Antibody substitutions against Escherichia coli tRNA-specific adenosine deaminase

The target is the CMP/dCMP-type deaminase domain of tRNA-specific adenosine deaminase from Escherichia coli O6:H1.

Target sequence: FSHEYWMRHAMTLAKRAWDEREVPVGAVLVHNNRVIGEGWNRPIGRHDPTAHAEIMALRQGGLVMQNYRLIDATLYVTLEPCVMCAGAMIHSRIGRVVFGARDAKTGAAGSL

Starting antibody Fv, numbered sequentially along each chain: VH: QVQLVQSGAEVKKPGASVKVSCKAFGYTFTGYNIHWVRQAPGQGLEWVGWIMPEDGETNYAQKFQGRVTMTRDTSISTAYMELSRLRSDDTAVYYCARLIGPHGPLDIWGQGTMVTVSS VL: DIQMTQSPSSVSASVGDRVTIACRASESIYEFLNWYQQRPGKAPQLLIYAASNLESGVPSRFSGSGSGTDFTLTINSLQPEDFATYYCQQENKEHLTFGGGTKLEIK

Here is the predicted structure of the unmutated complex.
Amino acid sequence: FSHEYWMRHAMTLAKRAWDEREVPVGAVLVHNNRVIGEGWNRPIGRHDPTAHAEIMALRQGGLVMQNYRLIDATLYVTLEPCVMCAGAMIHSRIGRVVFGARDAKTGAAGSL
Amino acid sequence: QVQLVQSGAEVKKPGASVKVSCKAFGYTFTGYNIHWVRQAPGQGLEWVGWIMPEDGETNYAQKFQGRVTMTRDTSISTAYMELSRLRSDDTAVYYCARLIGPHGPLDIWGQGTMVTVSS
Amino acid sequence: DIQMTQSPSSVSASVGDRVTIACRASESIYEFLNWYQQRPGKAPQLLIYAASNLESGVPSRFSGSGSGTDFTLTINSLQPEDFATYYCQQENKEHLTFGGGTKLEIK
């Protein structure tokens, strides 16, 4: 598995956010080459200022792993995380963050 | 162990409705989507839709829009699919299957529920 | 929706044979392809995910390859339990679509 593969997965979720008229951000949380969390940006539709792709993916990962500490997981996100999401990543103890800065639809090997 | 257990076979008349249940064991029910896939006798697999158990959000294949309703009861870790205005071509085995989100691999499948629609 | 075309629709083979099954997508799905095995009277079971990764507990005689639009499932040294129907499934879009299936029969 490459970072490009997982980033392409995150981009399919960003497209879902775009279709819902949200800022098009997607996130995928990976552990042992398996997806343990998915998220897409929904603060408008959910009326929830914290409903970011990253938060959604981290929350699902916690449910899947039955642990708030997500050690050795990698979070792939299509856009650079905000301060709130960066704080959540620190608290979750994830091992790596990979983010795209530009083209959410094509996979961004250059942004990795 | 992780498994999905479905309700038993159903025989219905055209125009009736059927509600199939899918109970989850051995994992956090709200952590995964439940997808429904059907298979007519001797035919291939056809995706019906999914439900997110955490909030009840659904997405249905266009073919079933207006006839299918997916629900869940998180207190008993059970998803439901209801199909209304049944036709003879709705005769199929209906499977529930688990997936982390709206798309990906379906890693755990229920045993299937045969729904027979006959006059 | 993305159309998935499998070939052949059926294949006859003997125990110990090598079998290759093809799956073609109507547009690029990158590596977002899964393979399922369905034995007669049973639910499908995940075999391979992300084009080439074996699901836990799947024997190493199974392998998957491909990307973009063209994918293959290969079974080396067929065993009696491998006689089943095989389906590919794309996950590039959330309206999941399956190939028509390939029935593997004992010769």

All structures and outcomes here are computed predictions, not laboratory measurements.

1. Would VL E31D hurt the binder's grip on the target? The glutamate lies against target Y5 and forms a salt bridge with R8. Result: Yes, predicted binding is far weaker, and the starting sequence remains the working design. The variant has no reliable placement on the target. Aspartate keeps the charge, so its shorter reach may be the problem.

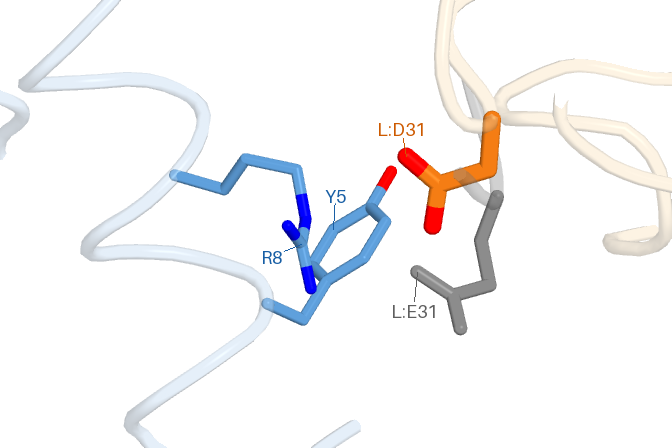
VL E31D beside target Y5 and R8, with the old side chain gray, the new one orange and target residues blue. Only one of the repeated predictions is pictured each time, with dashes for its possible hydrogen bonds; a bond that most other predictions lack is treated as absent in the text.

2. What happens to affinity when VL H95P is introduced? This CDR-L3 histidine has no stable contact with the target. Result: Predicted affinity rises, and the substitution joins the working design. Proline also makes no stable contact. Elsewhere, target R16 trades VH W50 and VH E57 for VH P102, and VH H103 loses its hydrogen bond to target T12. These shifts do not explain the gain, though proline may stiffen the loop.

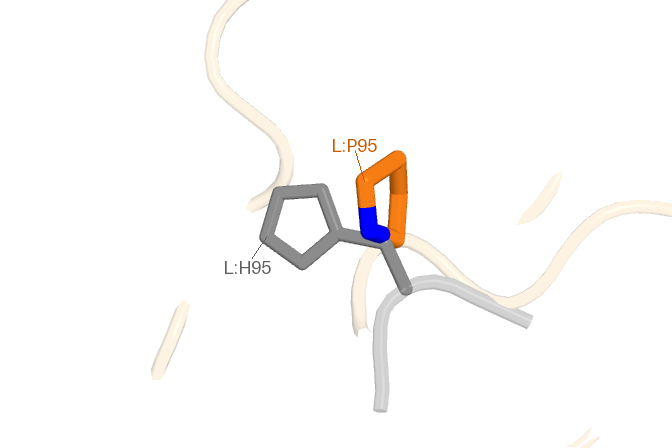
VL H95P, with no target residue close enough to draw.

3. Is binding diminished in the VL N53M variant? This CDR-L2 asparagine rests against target F1. Result: No, predicted binding is about the same, and the working design keeps asparagine. Methionine meets the same ring, and its more hydrophobic side chain apparently adds little.

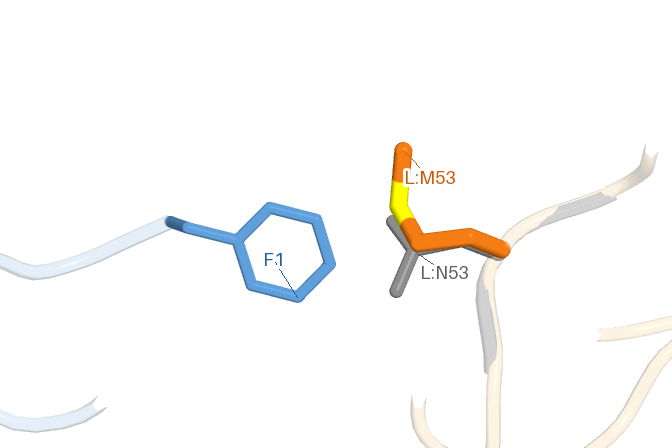
VL N53M beside target F1.

4. Would VH E57P loosen the binder's hold? This CDR-H2 glutamate forms salt bridges with target R42 and R46, while sitting near the like-charged E20. Result: Yes, modelled binding weakens sharply, and the substitution is dropped. No dependable complex emerges. Proline cannot pair with the arginines and may also distort the backbone.

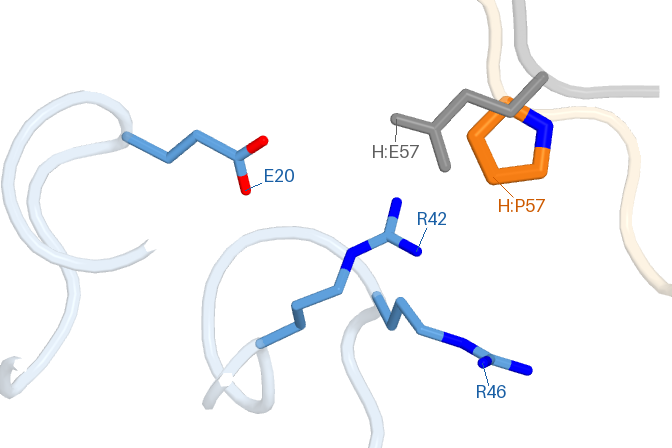
VH E57P beside target E20, R42 and R46.

5. What happens to affinity when VH P102R and VL N53M are introduced together? The CDR-H3 proline sits against target R16 and W40, and the asparagine against target F1. Result: Predicted affinity falls steeply, and neither is kept. The binder's placement becomes uncertain. Since VL N53M alone changes little, arginine is the likely cause, bringing bulk and positive charge next to target R16.

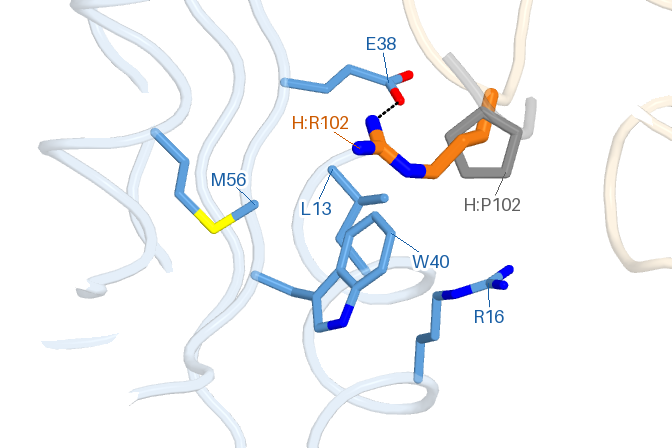
VH P102R among target L13, R16, E38, W40 and M56.

6. Is binding diminished with VH G31Y, VL E31R and VL N92D? The glycine backbone hydrogen-bonds to target Q60, the glutamate contacts target Y5, and the asparagine grazes target T12. Result: Yes, predicted binding is greatly diminished, and the working design stands. There is no trustworthy bound structure. Tyrosine may crowd the interface and arginine may repel target R8, but this design cannot separate the effects.

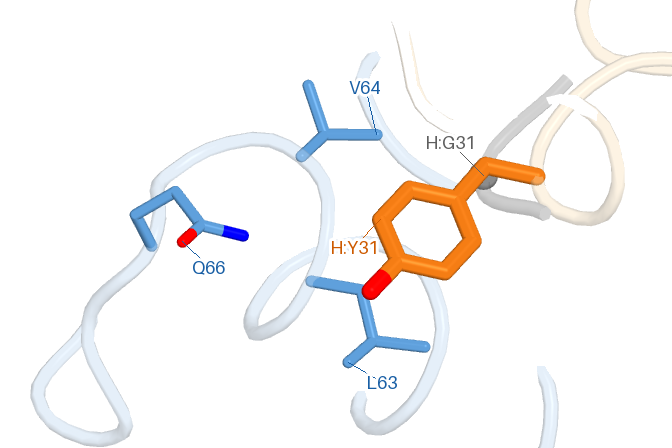
VH G31Y beside target L63, V64 and Q66.

7. Would VH H103D hurt the binder's grip? This CDR-H3 histidine lightly touches target H9, T12, L13, R16 and E38. Result: Yes, binding is expected to be much weaker, so histidine stays. The variant cannot be placed with confidence. Aspartate removes the ring and puts negative charge near target E38, which may outweigh any attraction to R16.

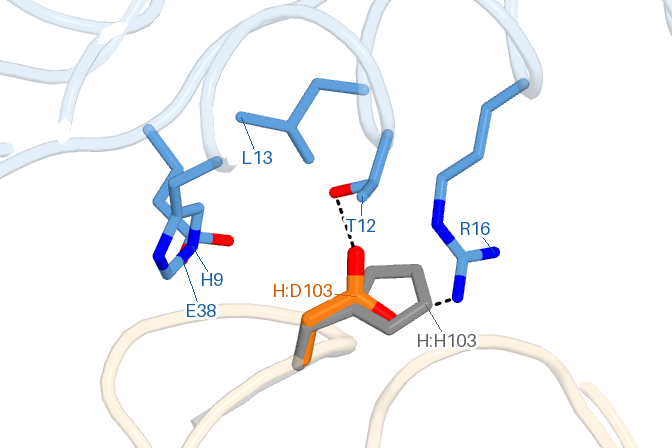
VH H103D among target H9, T12, L13, R16 and E38.

8. What happens to affinity with VH N59E, VL N53W and VL E91L? VH N59 skims target R16, VL N53 rests on target F1, and VL E91 just reaches target H9. Result: Computed affinity drops sharply, and none is carried forward. No convincing binding arrangement remains. Tryptophan may be too large where methionine fits, but either charge change could also be responsible.

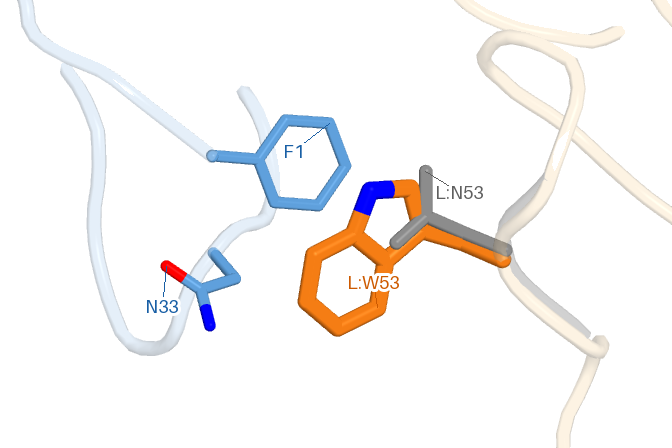
VL N53W, laid onto the working design's pose, beside target F1 and N33.

9. Is binding diminished in the VH G31L variant? This CDR-H1 glycine hydrogen-bonds through its backbone to target Q60. Result: Yes, predicted binding is far weaker, and glycine stays. The complex is again uncertain. A bulky side chain probably blocks the close approach or changes the loop's shape, which would also fit the tyrosine in design 6.

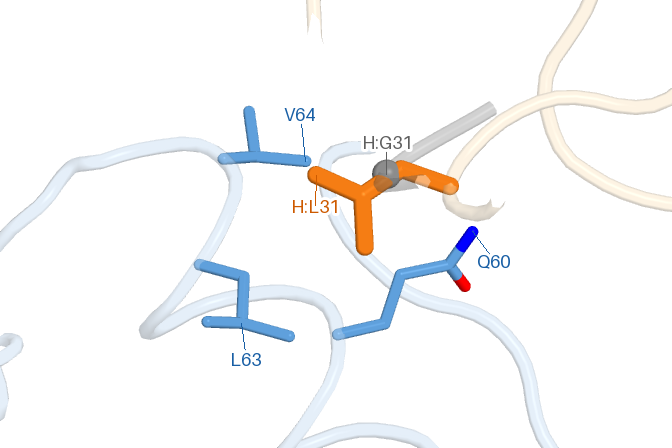
VH G31L beside target Q60, L63 and V64.

10. Would VH G104T with VL N92R weaken the binder's hold? The CDR-H3 glycine has no lasting target contact, and the CDR-L3 asparagine grazes target T12. Result: No, predicted binding improves, and both enter the working design. Threonine lies against V35 and E38 on a target strand, while arginine still only grazes target T12. VH I100 shifts from contacting target E38 and Q60 toward G37 and V64, keeping its backbone bond to Q60. VH H103 settles against target T12, and VH T28 loses its hydrogen bond to target L63. Threonine plausibly fills a gap, although neither substitution is tested alone.

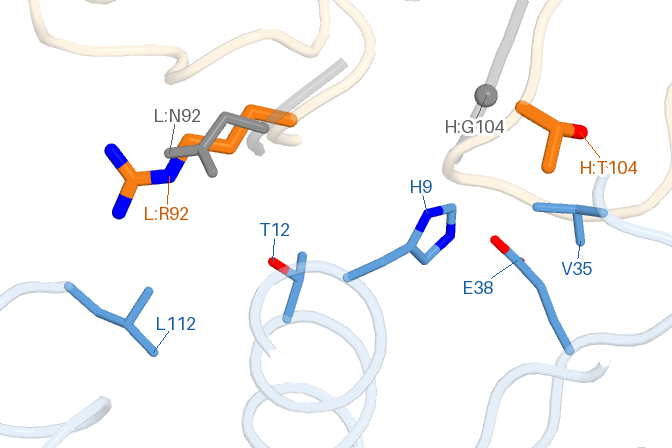
VH G104T and VL N92R with target H9, T12, V35, E38 and L112.

11. What happens to affinity when VH E54N, VH P102A and VL F32W are introduced? The glutamate brushes target L63, the proline contacts target R16 and W40, and the CDR-L1 phenylalanine lies on target H9 and T12. Result: Predicted affinity rises, and this becomes the working design. Tryptophan spans target Y5, R8, H9 and T12, the alanine backbone hydrogen-bonds to target H9 and E38, and VH N54 has no stable contact. VH T28 and VH H103 regain their hydrogen bonds, while CDR-H3 loses some packing at target L13, G37 and E38. Broader coverage of the helix may help, as may alanine's backbone NH, which proline lacks.

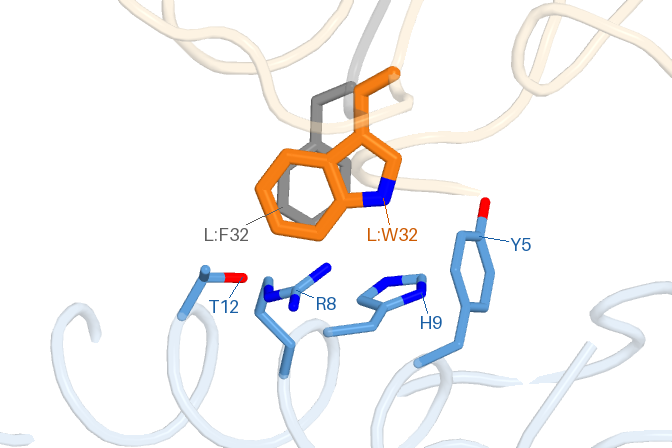
VL F32W beside target Y5, R8, H9 and T12.

12. Is binding diminished with VH T28Q, VH I100T and VL Y30K? VH T28 hydrogen-bonds to target Q66 and the L63 backbone. VH I100 nestles against target V35, I36 and V64, with a backbone bond to Q60, and VL Y30 lies along target R8. Result: Yes, modelled binding is greatly diminished, and all are discarded. The binder finds no reliable position. A smaller, polar residue on the hydrophobic patch is a plausible cause, but the other substitutions may contribute.

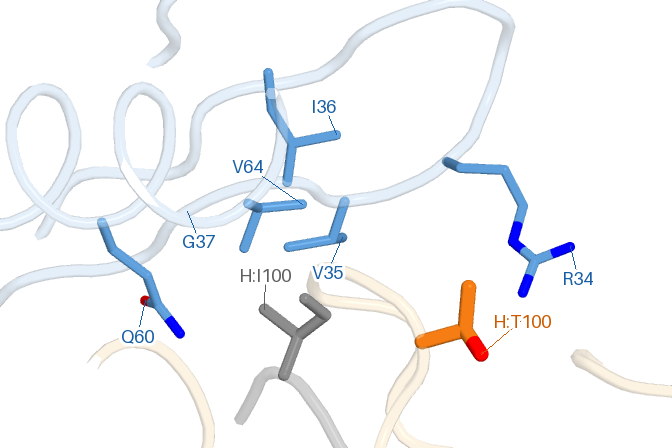
VH I100T, laid onto the working design's pose, among target R34, V35, I36, G37, Q60 and V64.

13. Would VL Y49K, VL A50G and VL E55T hurt the binder's grip? The framework tyrosine lies against target R34, while in CDR-L2 the alanine contacts target F1 and the glutamate forms a salt bridge with target R34. Result: Yes, predicted binding is much weaker, and the working design is unchanged. Lysine and glycine only brush target N33 and Y5, respectively, and threonine has no lasting contact. A salt bridge gained between VL E94 and target R16 apparently cannot offset the losses around target R34 and F1.

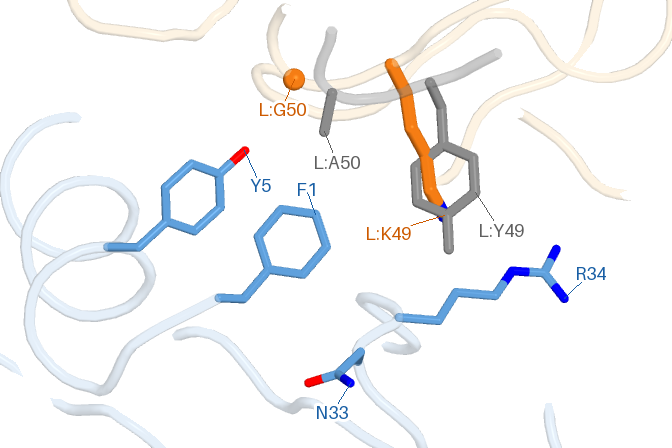
VL Y49K and VL A50G with target F1, Y5, N33 and R34.

14. What happens to affinity when VH A102P is introduced? The alanine backbone hydrogen-bonds to target H9 and E38. Result: Predicted affinity falls, and the working design keeps alanine. Proline contacts target R16 and W40 instead, and VH H103 moves its hydrogen bond from target T12 to R16. In this background, the backbone bonds seem worth more than the added packing.

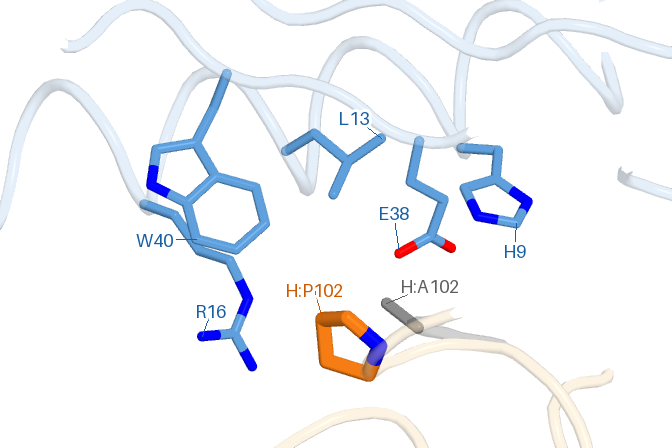
VH A102P among target H9, L13, R16, E38 and W40.

15. Is binding diminished with VH L99A, VH A102P and VL N53S? The CDR-H3 leucine has no stable target contact, the alanine backbone bonds to target H9 and E38, and the asparagine rests on target F1. Result: No, predicted binding is enhanced, and all are kept. VH A99 makes no stable contact, proline returns to target R16 and W40, and serine only skims target F1. Target R16 also gains a hydrogen bond from VH H103 and a salt bridge with VL E94. Proline alone is unfavorable, so the gain appears to need one or both companions. The smaller VH A99 may let the loop settle differently, but the contacts do not establish this.

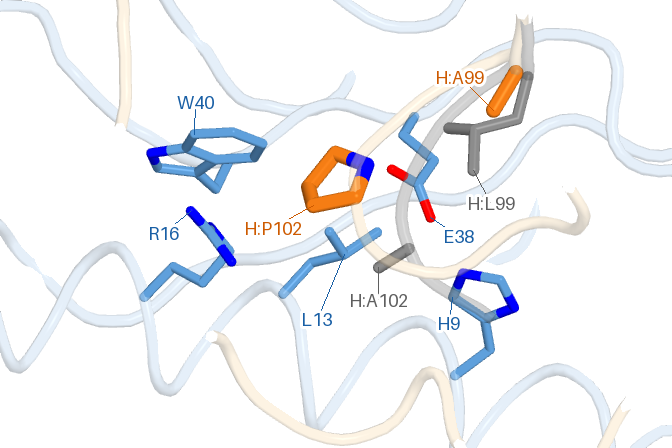
VH A102P and VH L99A with target H9, L13, R16, E38 and W40.

Design 15 is the best overall, with a confidently modelled interface and far better predicted binding than the start. It differs by VH E54N, L99A and G104T, and VL F32W, N53S, N92R and H95P.

Final sequence: VH: QVQLVQSGAEVKKPGASVKVSCKAFGYTFTGYNIHWVRQAPGQGLEWVGWIMPNDGETNYAQKFQGRVTMTRDTSISTAYMELSRLRSDDTAVYYCARAIGPHTPLDIWGQGTMVTVSS VL: DIQMTQSPSSVSASVGDRVTIACRASESIYEWLNWYQQRPGKAPQLLIYAASSLESGVPSRFSGSGSGTDFTLTINSLQPEDFATYYCQQERKEPLTFGGGTKLEIK

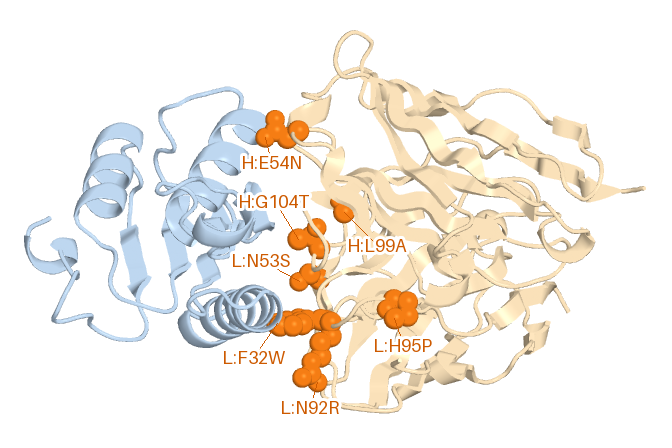
The final complex, with the target pale blue, the binder pale orange and side chains that differ from the start as orange spheres.

The predictions favor a binder with hydrophobic VH I100 on target V35, I36 and V64, compact VH T104 along the same strand, and VH H103 against the target helix bearing H9, T12 and R16. Aromatic VL Y30 and W32 cover that helix too. VH position 102 suits alanine or proline, depending on the accompanying substitutions. Acidic side chains meet the target's arginines: VH D55 and E57 at R46, VH E57 also at R42, VL E31 at R8, VL E55 at R34 alongside VL Y49, and VL E94 at R16.

The predictions argue against bulk at VH G31, shortening VL E31, proline at VH 57, aspartate at VH 103 and probably arginine at VH 102. They also favor VL P95, so positions without direct target contact deserve attention.